Researcher: The target is an HTH crp-type domain-containing protein from Hydrogenophaga, possibly just one domain of it, and the binder is a nanobody.

Target: MTRTTAPSPSPSTRCQVCAARQNCLIGRLPRARQVRIDPWIGEVEFHKGDTLQVEGVSTEVVRPVKLGTVMLTRQGPDGVARPVGIVGRGHLLGQWRLLDLPTGVGAMALSSGRVCELPASALGGPWLQDPVFLAALHSGMAHSYSRLADWAQIMRLRGLPRQLVATLMLLEEEQGAGAVRLPSHAALAAVLNTTRESVARTLRQLETDGFIRRIDRWHAALSGSHRVVFDDAALKG

Starting design: DVQLVESGGGLVQPGGSLRLSCAASESIAGINLMAWYRQGPGEQRELVAVIARGGAALYADSVKGRFTISRDNAKNMVYLLMSNLRPEDTAVYYCNRLGGRPWGQGTQVTVSS

This is the structural model for those sequences.
């Protein structure tokens, strides 16, 4: 005799009002499917420094990011884990488990934030036979691929000033706000493979040159002229 | 972070019942997914049951229909009611948040005739 203790489906407004909806695996699903998943979802806060995902370790949870900034890492052939990008709302953590694959990247919080959390096993079996769910999963994976390609492209820009402006443009797009919440200078230095001092100096120069405006310790805005930074004549170095 | 202490294990005959308890040192109302795991002699630790904050529950196929996970957020307790126990249920049982570390000492369940 088999019993299920799953609660009855109920209407949900969680995803309808979520700012991460467009890029979120769950947020992309039709309402009927969201209602079936909602009993498993809990919103969980995280804090700067928290480990959200461990490379190579099978995860048991799926965590769409609702708010906050997360550093992704990947172990190199020398055994050292290095930053490979910074991601934010809509990014899916734990997706590897849905495909029965080892976790491909580590993830660590760079800010306080929130995730939606649900067991990976609640999205197994029949869900993986559902073309609507598969389309949403593929769309989320395509978004994740594009974000990592953006970071690879940023690293090919010549000079830290261009790299930092491009980083701010990416974070602005992810955060959906003109006042961009910046990671620490140490985190920016790590992902851009440079020193904290160089980041600090270059951000000051970008501000002096009018490409960015510091709003407070943690926020900056791109100026309307920031794209000029990609002209060689705009930079002195 | 949250300390979890398992209890309620013991020696029981096949077909018997036990109720395991997991006491948390802090509020579990902020923890969405609580779980019971077990590790039998010479075996790897395996997931037995998961319960969400709102009460939705999921079970390993080997225990479905025989075990019931529940939680009391007000008392910071998680329970595993085990019925119709079999010798293969013999294991150390652990409570944790799903995917959590470190492990507590667990509680031994021994099912033998």
């Amino acid at each position: 005799m088999t019993r299920t203790t799953a609660p009855s489906p109920s209407p949900s407004t969680r995803c309808q009002v979520c700012a991460a909806r467009q890029n979120c695996l769950i947020g992309r699903l039709p309402r009927a499917r969201q209602v079936r998943i909602d009993p498993w979802i809990g919103e969980v806060e995280f804090h700067k420094g928290d480990t959200l995902q461990v490379e190579g370790v099978s995860t048991e949870v799926v965590r769409p990011v609702k708010l906050g900034t997360v550093m992704l890492t990947r172990q190199g052939p020398d055994g050292v884990a290095r930053p490979v990008g910074i991601v934010g709302r809509g990014h899916l953590l734990g997706q590897w488990r849905l495909l029965d694959l080892p976790t491909g990247v580590g993830a660590m919080a760079l800010s306080s934030g929130r995730v939606c959390e649900l067991p990976a096993s609640a999205l197994g079996g029949p869900w993986l036979q559902d073309p609507v769910f598969l389309a949403a999963l593929h769309s989320g994976m395509a978004h994740s691929y594009s974000r990592l390609a953006d970071w690879a492209q940023i690293m090919r820009l010549r000079g830290l000033p261009r790299q930092l402006v491009a980083t701010l443009m990416l974070l602005e797009e992810e955060q959906g706000a003109g006042a961009v919440r910046l990671p620490s200078h140490a985190a920016l230095a790590a992902v851009l493979n440079t020193t904290r001092e160089s980041v600090a100096r270059t951000l000051r120069q970008l501000e002096t040159d009018g490409f960015i405006r510091r709003i407070d310790r943690w926020h900056a805005a791109l100026s309307g002229s920031h794209r000029v930074v990609f002209d060689d004549a705009a930079l002195k170095g | 972070d949250v300390q979890l202490v398992e209890s309620g294990g013991g020696l029981v005959q096949p077909g018997g019942s036990l109720r395991l308890s997991c006491a948390a040192s802090e509020s579990i109302a902020g923890i969405n997914l609580m779980a019971w795991y077990r590790q039998g002699p010479g075996e790897q630790r395996e997931l037995v049951a998961v319960i969400a904050r709102g009460g939705a529950a999921l079970y390993a196929d080997s225990v479905k229909g025989r075990f019931t996970i529940s939680r009391d957020n007000a008392k910071n307790m998680v329970y595993l009611l085990m019925s119709n126990l079999r010798p293969e249920d013999t294991a150390v049982y652990y409570c944790n948040r799903l995917g959590g570390r470190p492990w507590g000492q667990g509680t031994q369940v021994t099912v033998s005739s």

How does the nanobody sit?

Modeller: All structures and binding effects here are computed from modelled interfaces, not measured. Numbering is sequential along each chain, with no antibody scheme. In CDR1, N32 hydrogen-bonds to the backbone of target W40 and E117, while L33 rests on target E117, L118 and P119. CDR2 residues A52, A56 and L58 gather around target W40. Framework Y37 hydrogen-bonds to target E60, and L98 in CDR3 lies alongside.

Researcher: Binder A57, in CDR2, only grazes target W40. Does A57F weaken the interaction?

Modeller: No, it is predicted to be essentially unaffected. The ring reaches target T4 and A6, near the N-terminus, apparently for little benefit. The starting design remains the parent.

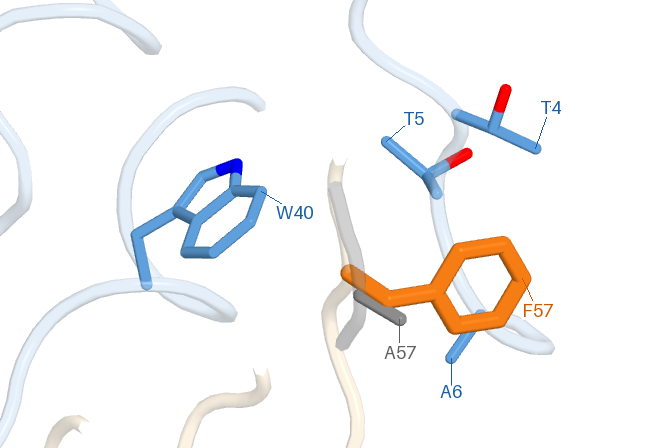
A57F near target T4, A6 and W40, with the old side chain gray, the new one orange and target residues blue. In every panel, a dashed line is a polar contact in that particular model; the text counts only contacts that most of the models share.

Researcher: Besides its hydrogen bonds, binder N32 touches target G42, while R53 in CDR2 skims target G42, E43 and V44. What happens with N32F+R53P?

Modeller: Predicted binding gets much weaker, and no reliable pose emerges. Phenylalanine cannot make asparagine's side-chain hydrogen bonds, and proline may distort CDR2, so either could be responsible.

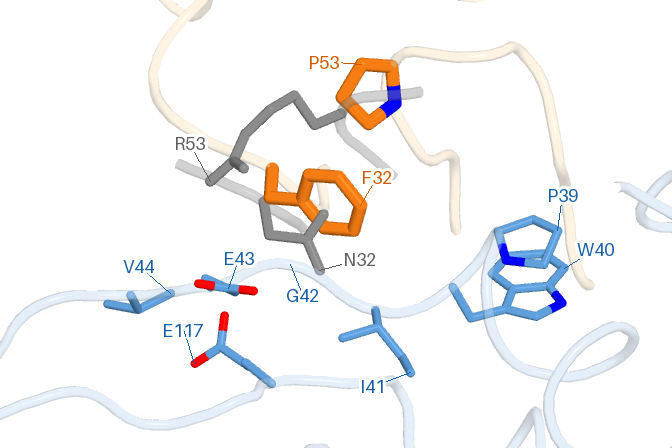
N32F+R53P beside target P39 through V44 and E117.

Researcher: Binder L98 sits against target E60, V61 and P119. Does L98V help or hurt?

Modeller: It hurts, in the prediction. Valine keeps E60 and V61 but loses P119, suggesting that leucine's extra length is needed to span this patch.

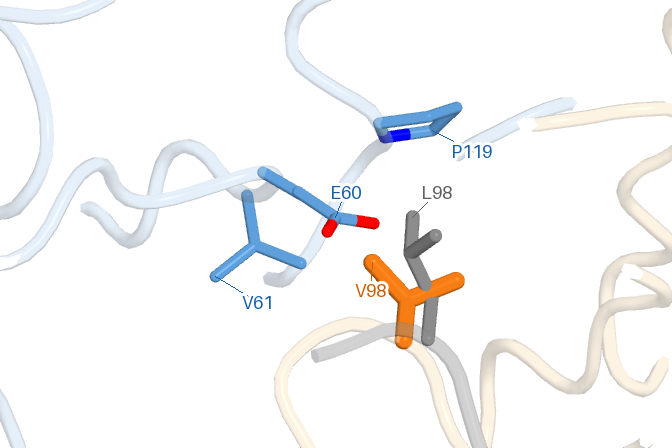
L98V with target E60, V61 and P119.

Researcher: Back at binder A57, on the fringe of target W40, what would you anticipate from A57G?

Modeller: Essentially no change in predicted binding. Glycine still brushes W40, so the methyl group seems dispensable.

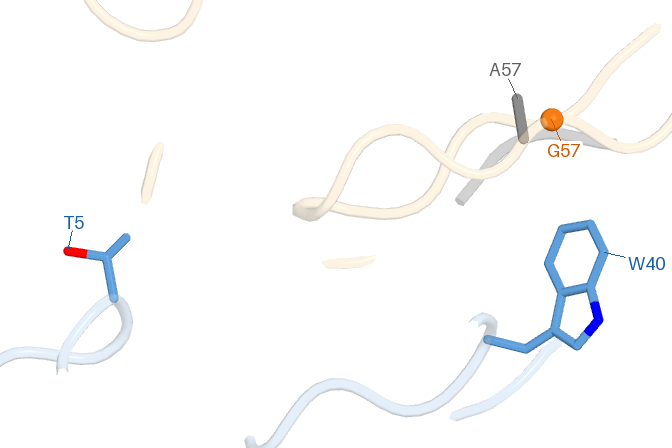
A57G near target T5 and W40.

Researcher: Binder G99, in CDR3, hardly reaches target E60. Does G99D weaken the interaction?

Modeller: No, the modelled interaction tightens, and this becomes the parent. Aspartate hydrogen-bonds to target T59 and the E60 backbone, and nestles against T59 through V61. Binder L33 gains target V61, though Y37 loses its packing on E60. An acid beside a glutamate sounds unfavorable, but its hydrogen bonds to the loop probably outweigh any repulsion.

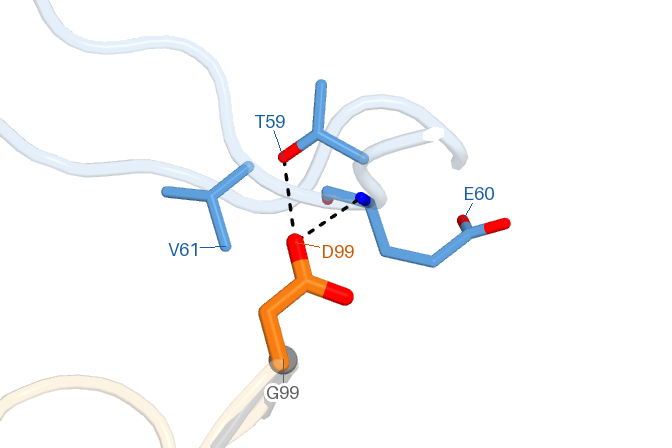
G99D with target T59, E60 and V61.

Researcher: Binder N32 bridges the target's W40 and E117 backbones, and G55 in CDR2 just brushes target P7. What happens with N32S+G55E?

Modeller: Computed binding falls sharply. Serine still touches target G42 and hydrogen-bonds to E117, but the W40 bond is gone, and binder L33 loses target V61. E55 finds no lasting partner. Serine may be too short to bridge, though replacing glycine could also strain CDR2.

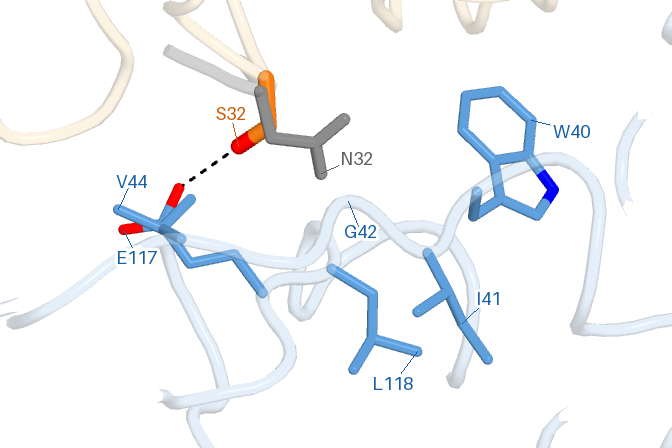
N32S with target W40, G42 and E117.

Researcher: In this parent, binder L58 contacts target R3, W40, P119, S121 and A122, and N32 has its usual bonds. Does N32F+L58E help or hurt?

Modeller: It hurts badly in the model, and the nanobody lands elsewhere. F32 meets target D150, I154, A166, M169 and L170, while E58 meets M169, F211 and F230. Losing the hydrogen bonds and putting a charge against a largely nonpolar patch could each disfavor the original site.

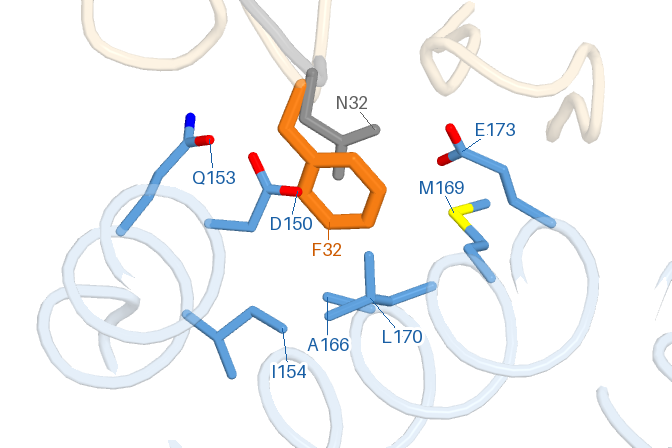
N32F with target I154, A166, M169 and L170, the old binder superimposed on the new pose.

Researcher: Binder R53 skims target G42 through V44, and G54 scarcely touches target P7. What would you expect from R53D+G54S?

Modeller: About the same predicted binding, so the parent stays. Serine touches target P39 and hydrogen-bonds to its backbone, while D53 holds no steady contact. Binder Y37 regains its packing on target E60, but binder R97 comes near target R63, another positive charge. Gains and costs may cancel.

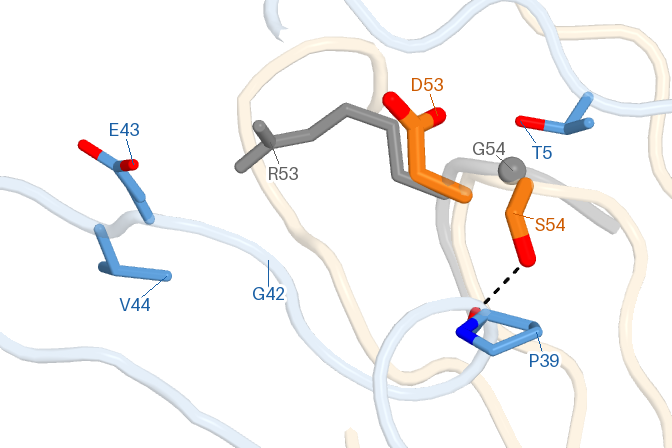
R53D+G54S near target P39, G42, E43 and V44.

Researcher: Does L58I weaken the interaction, given that binder L58 lies across target R3, W40, P119, S121 and A122?

Modeller: No, the prediction barely moves. Isoleucine keeps all of those except R3, so a similar hydrophobic side chain seems to serve equally well.

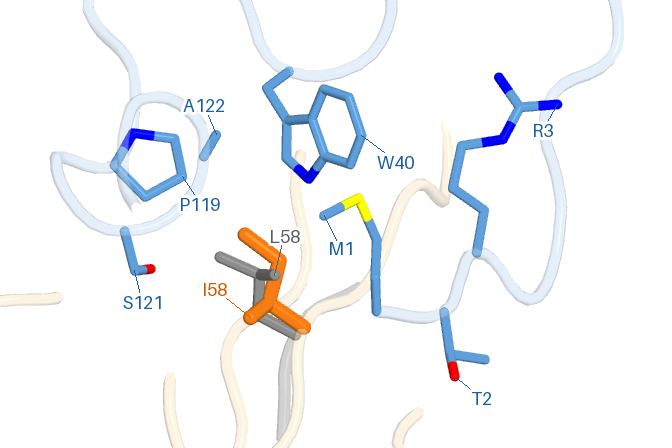
L58I with target R3, W40, P119, S121 and A122.

Researcher: Binder Y59, in CDR2, leans on target T4 and shares a backbone-to-backbone hydrogen bond with target T2. What happens with Y59I?

Modeller: Nothing really; modelled binding is roughly unchanged. Both contacts survive, so neither appears to need the aromatic ring.

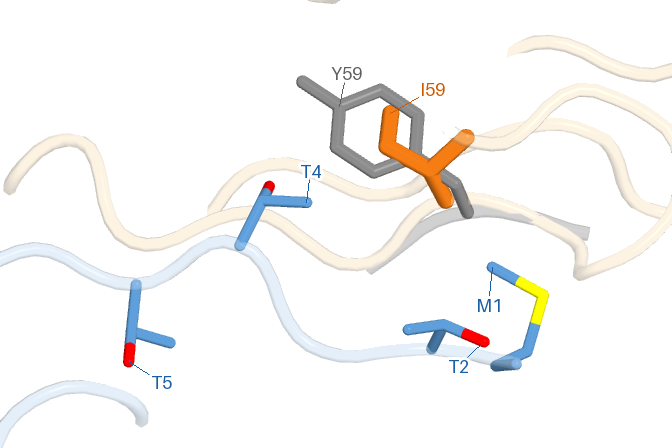
Y59I beside target T2 and T4.

Researcher: Binder R53 is marginal near target G42 through V44, while D99 hydrogen-bonds to the target's T59 and E60. Does R53H+D99G help or hurt?

Modeller: It hurts predicted binding. The pose shifts, H53 has no stable contact, and glycine only grazes E60. Binder L33 loses target V61 as Y37 packs on E60 again. This undoes G99D, which helped alone, so that is the likelier cause, although histidine may contribute.

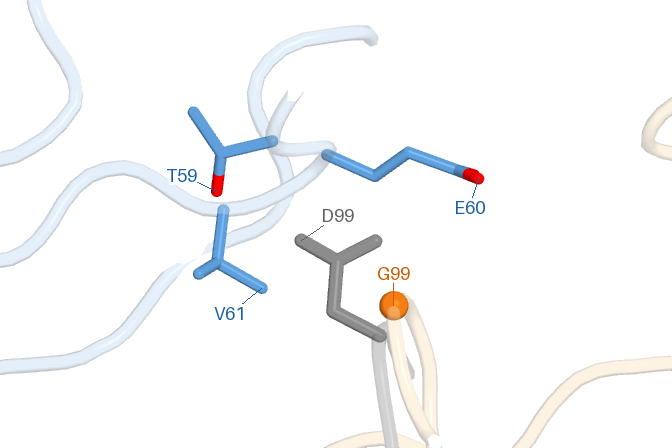
D99G with target T59, E60 and V61.

Researcher: With binder R53 still skimming that G42 stretch and Y59 against target T2 and T4, what would you anticipate from R53N+Y59S?

Modeller: A predicted improvement, and both mutations carry into the new parent. Neither new residue holds a steady contact, but the pose shifts and binder V50 settles on target W40 and P119. Smaller side chains may allow a better seating, though the contacts don't show which mutation matters.

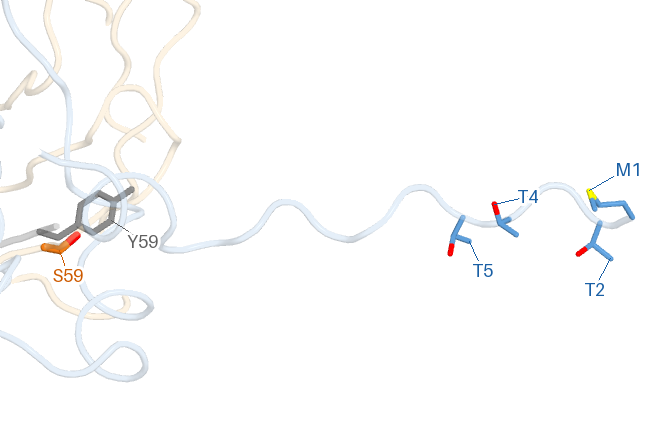
Y59S near target T2 and T4.

Researcher: Binder D99 now hydrogen-bonds to target T59 and the backbone of both E60 and V61. Does D99S weaken the interaction?

Modeller: Yes, the model has it much weaker. The pose moves, leaving serine faintly touching target R63 and E117. Binder N32 swaps its backbone partners, target W40 and E117, for P39 and I41. One hydroxyl probably cannot replace the carboxylate's several bonds, which seem to hold the nanobody in register.

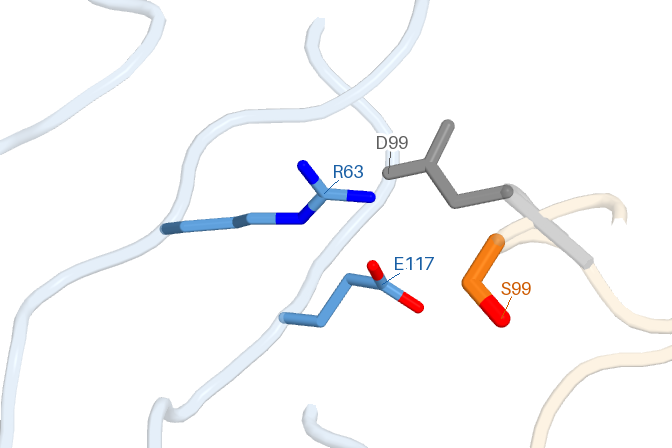
D99S with target R63 and E117, the old binder superimposed on the new pose.

Researcher: Binder L58 now rests on target W40 and S121, and D99 on the T59 to V61 stretch. What happens with L58Y+D99Y?

Modeller: Predicted binding drops steeply, with no dependable pose. Losing aspartate could be enough, judging by D99S, but either bulky ring might also crowd the interface.

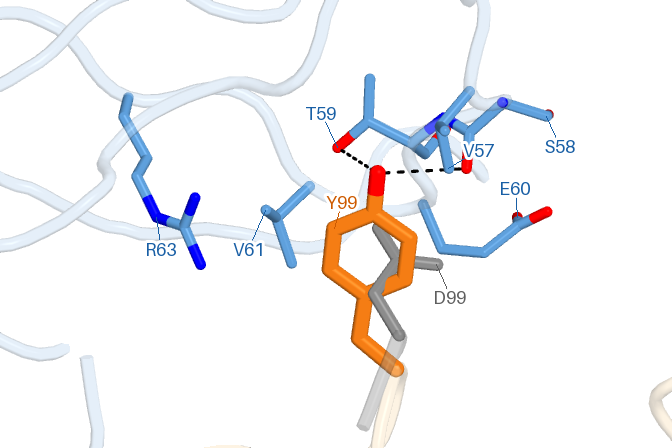
D99Y beside target T59, E60 and V61.

Researcher: Binder L33 fits against target V61, E117, L118 and P119. Does L33W help or hurt?

Modeller: It hurts greatly, by the prediction. Tryptophan keeps those neighbors and adds packing and a backbone hydrogen bond with target W40. But the pose shifts, binder N32 loses both backbone bonds, and binder V50 leaves target P119. The larger ring seems to gain contacts at its neighbors' expense.

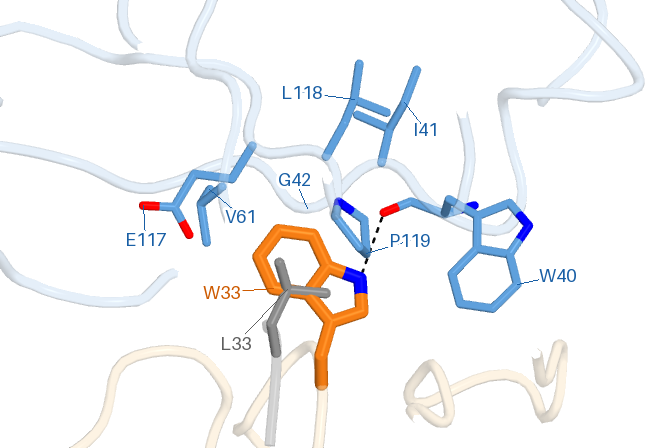
L33W with target W40, V61, E117, L118 and P119.

Researcher: Binder A57 still only brushes target W40. What would you expect from A57Y?

Modeller: Essentially no change in computed binding. Tyrosine reaches target T5, and as with phenylalanine, touching the N-terminal stretch seems to add little.

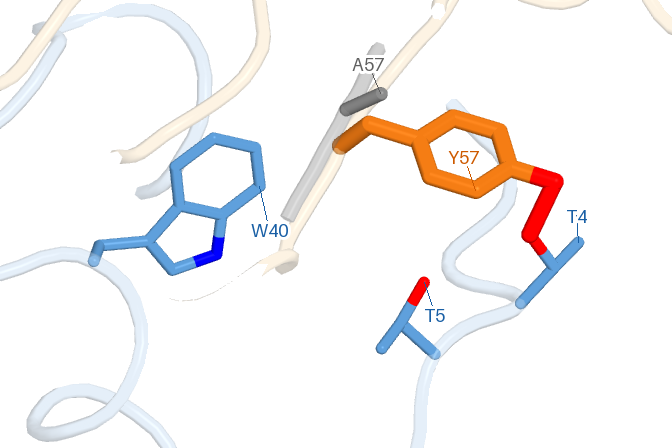
A57Y near target T4, T5 and W40.

Researcher: Which design comes out best overall?

Modeller: The one carrying R53N+Y59S+G99D. It is predicted to bind far better than the start, with moderate confidence in its interface.

Final design: DVQLVESGGGLVQPGGSLRLSCAASESIAGINLMAWYRQGPGEQRELVAVIANGGAALSADSVKGRFTISRDNAKNMVYLLMSNLRPEDTAVYYCNRLDGRPWGQGTQVTVSS

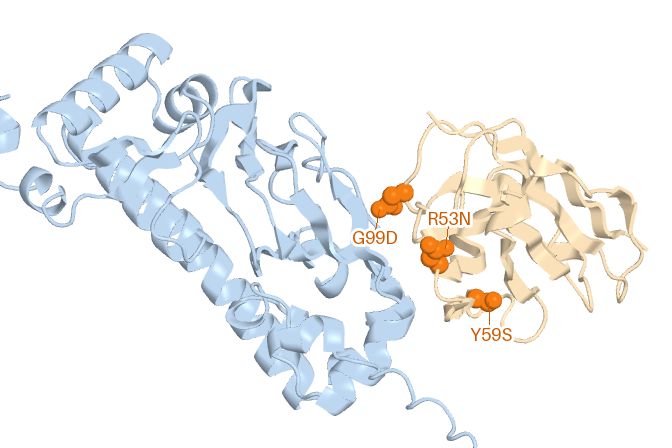
The final complex, with the target pale blue, the binder pale orange and side chains that differ from the start as orange spheres.

Researcher: So what does this target want from a binder?

Modeller: The predictions favor hydrogen bonds to its backbone on either side of a snug hydrophobic patch. Aspartate at binder 99 holds the target's T59 to V61 stretch. Asparagine at binder 32 links target W40 and E117, although its replacements all come paired with other mutations. Between them, the model prefers leucine at binder 33 and 98 against target V61 and P119, with V50, A52, A56 and leucine or isoleucine at 58 around target W40.

Binder 57 tolerates small or aromatic residues, and asparagine at 53 with serine at 59 is favored as a pair. The predictions argue against a bulky ring at 33, a shorter side chain at 98, giving up D99 and, less certainly, replacing N32 or putting a charge or ring at 58. Extra contacts with the target's N-terminus bring no clear predicted gain.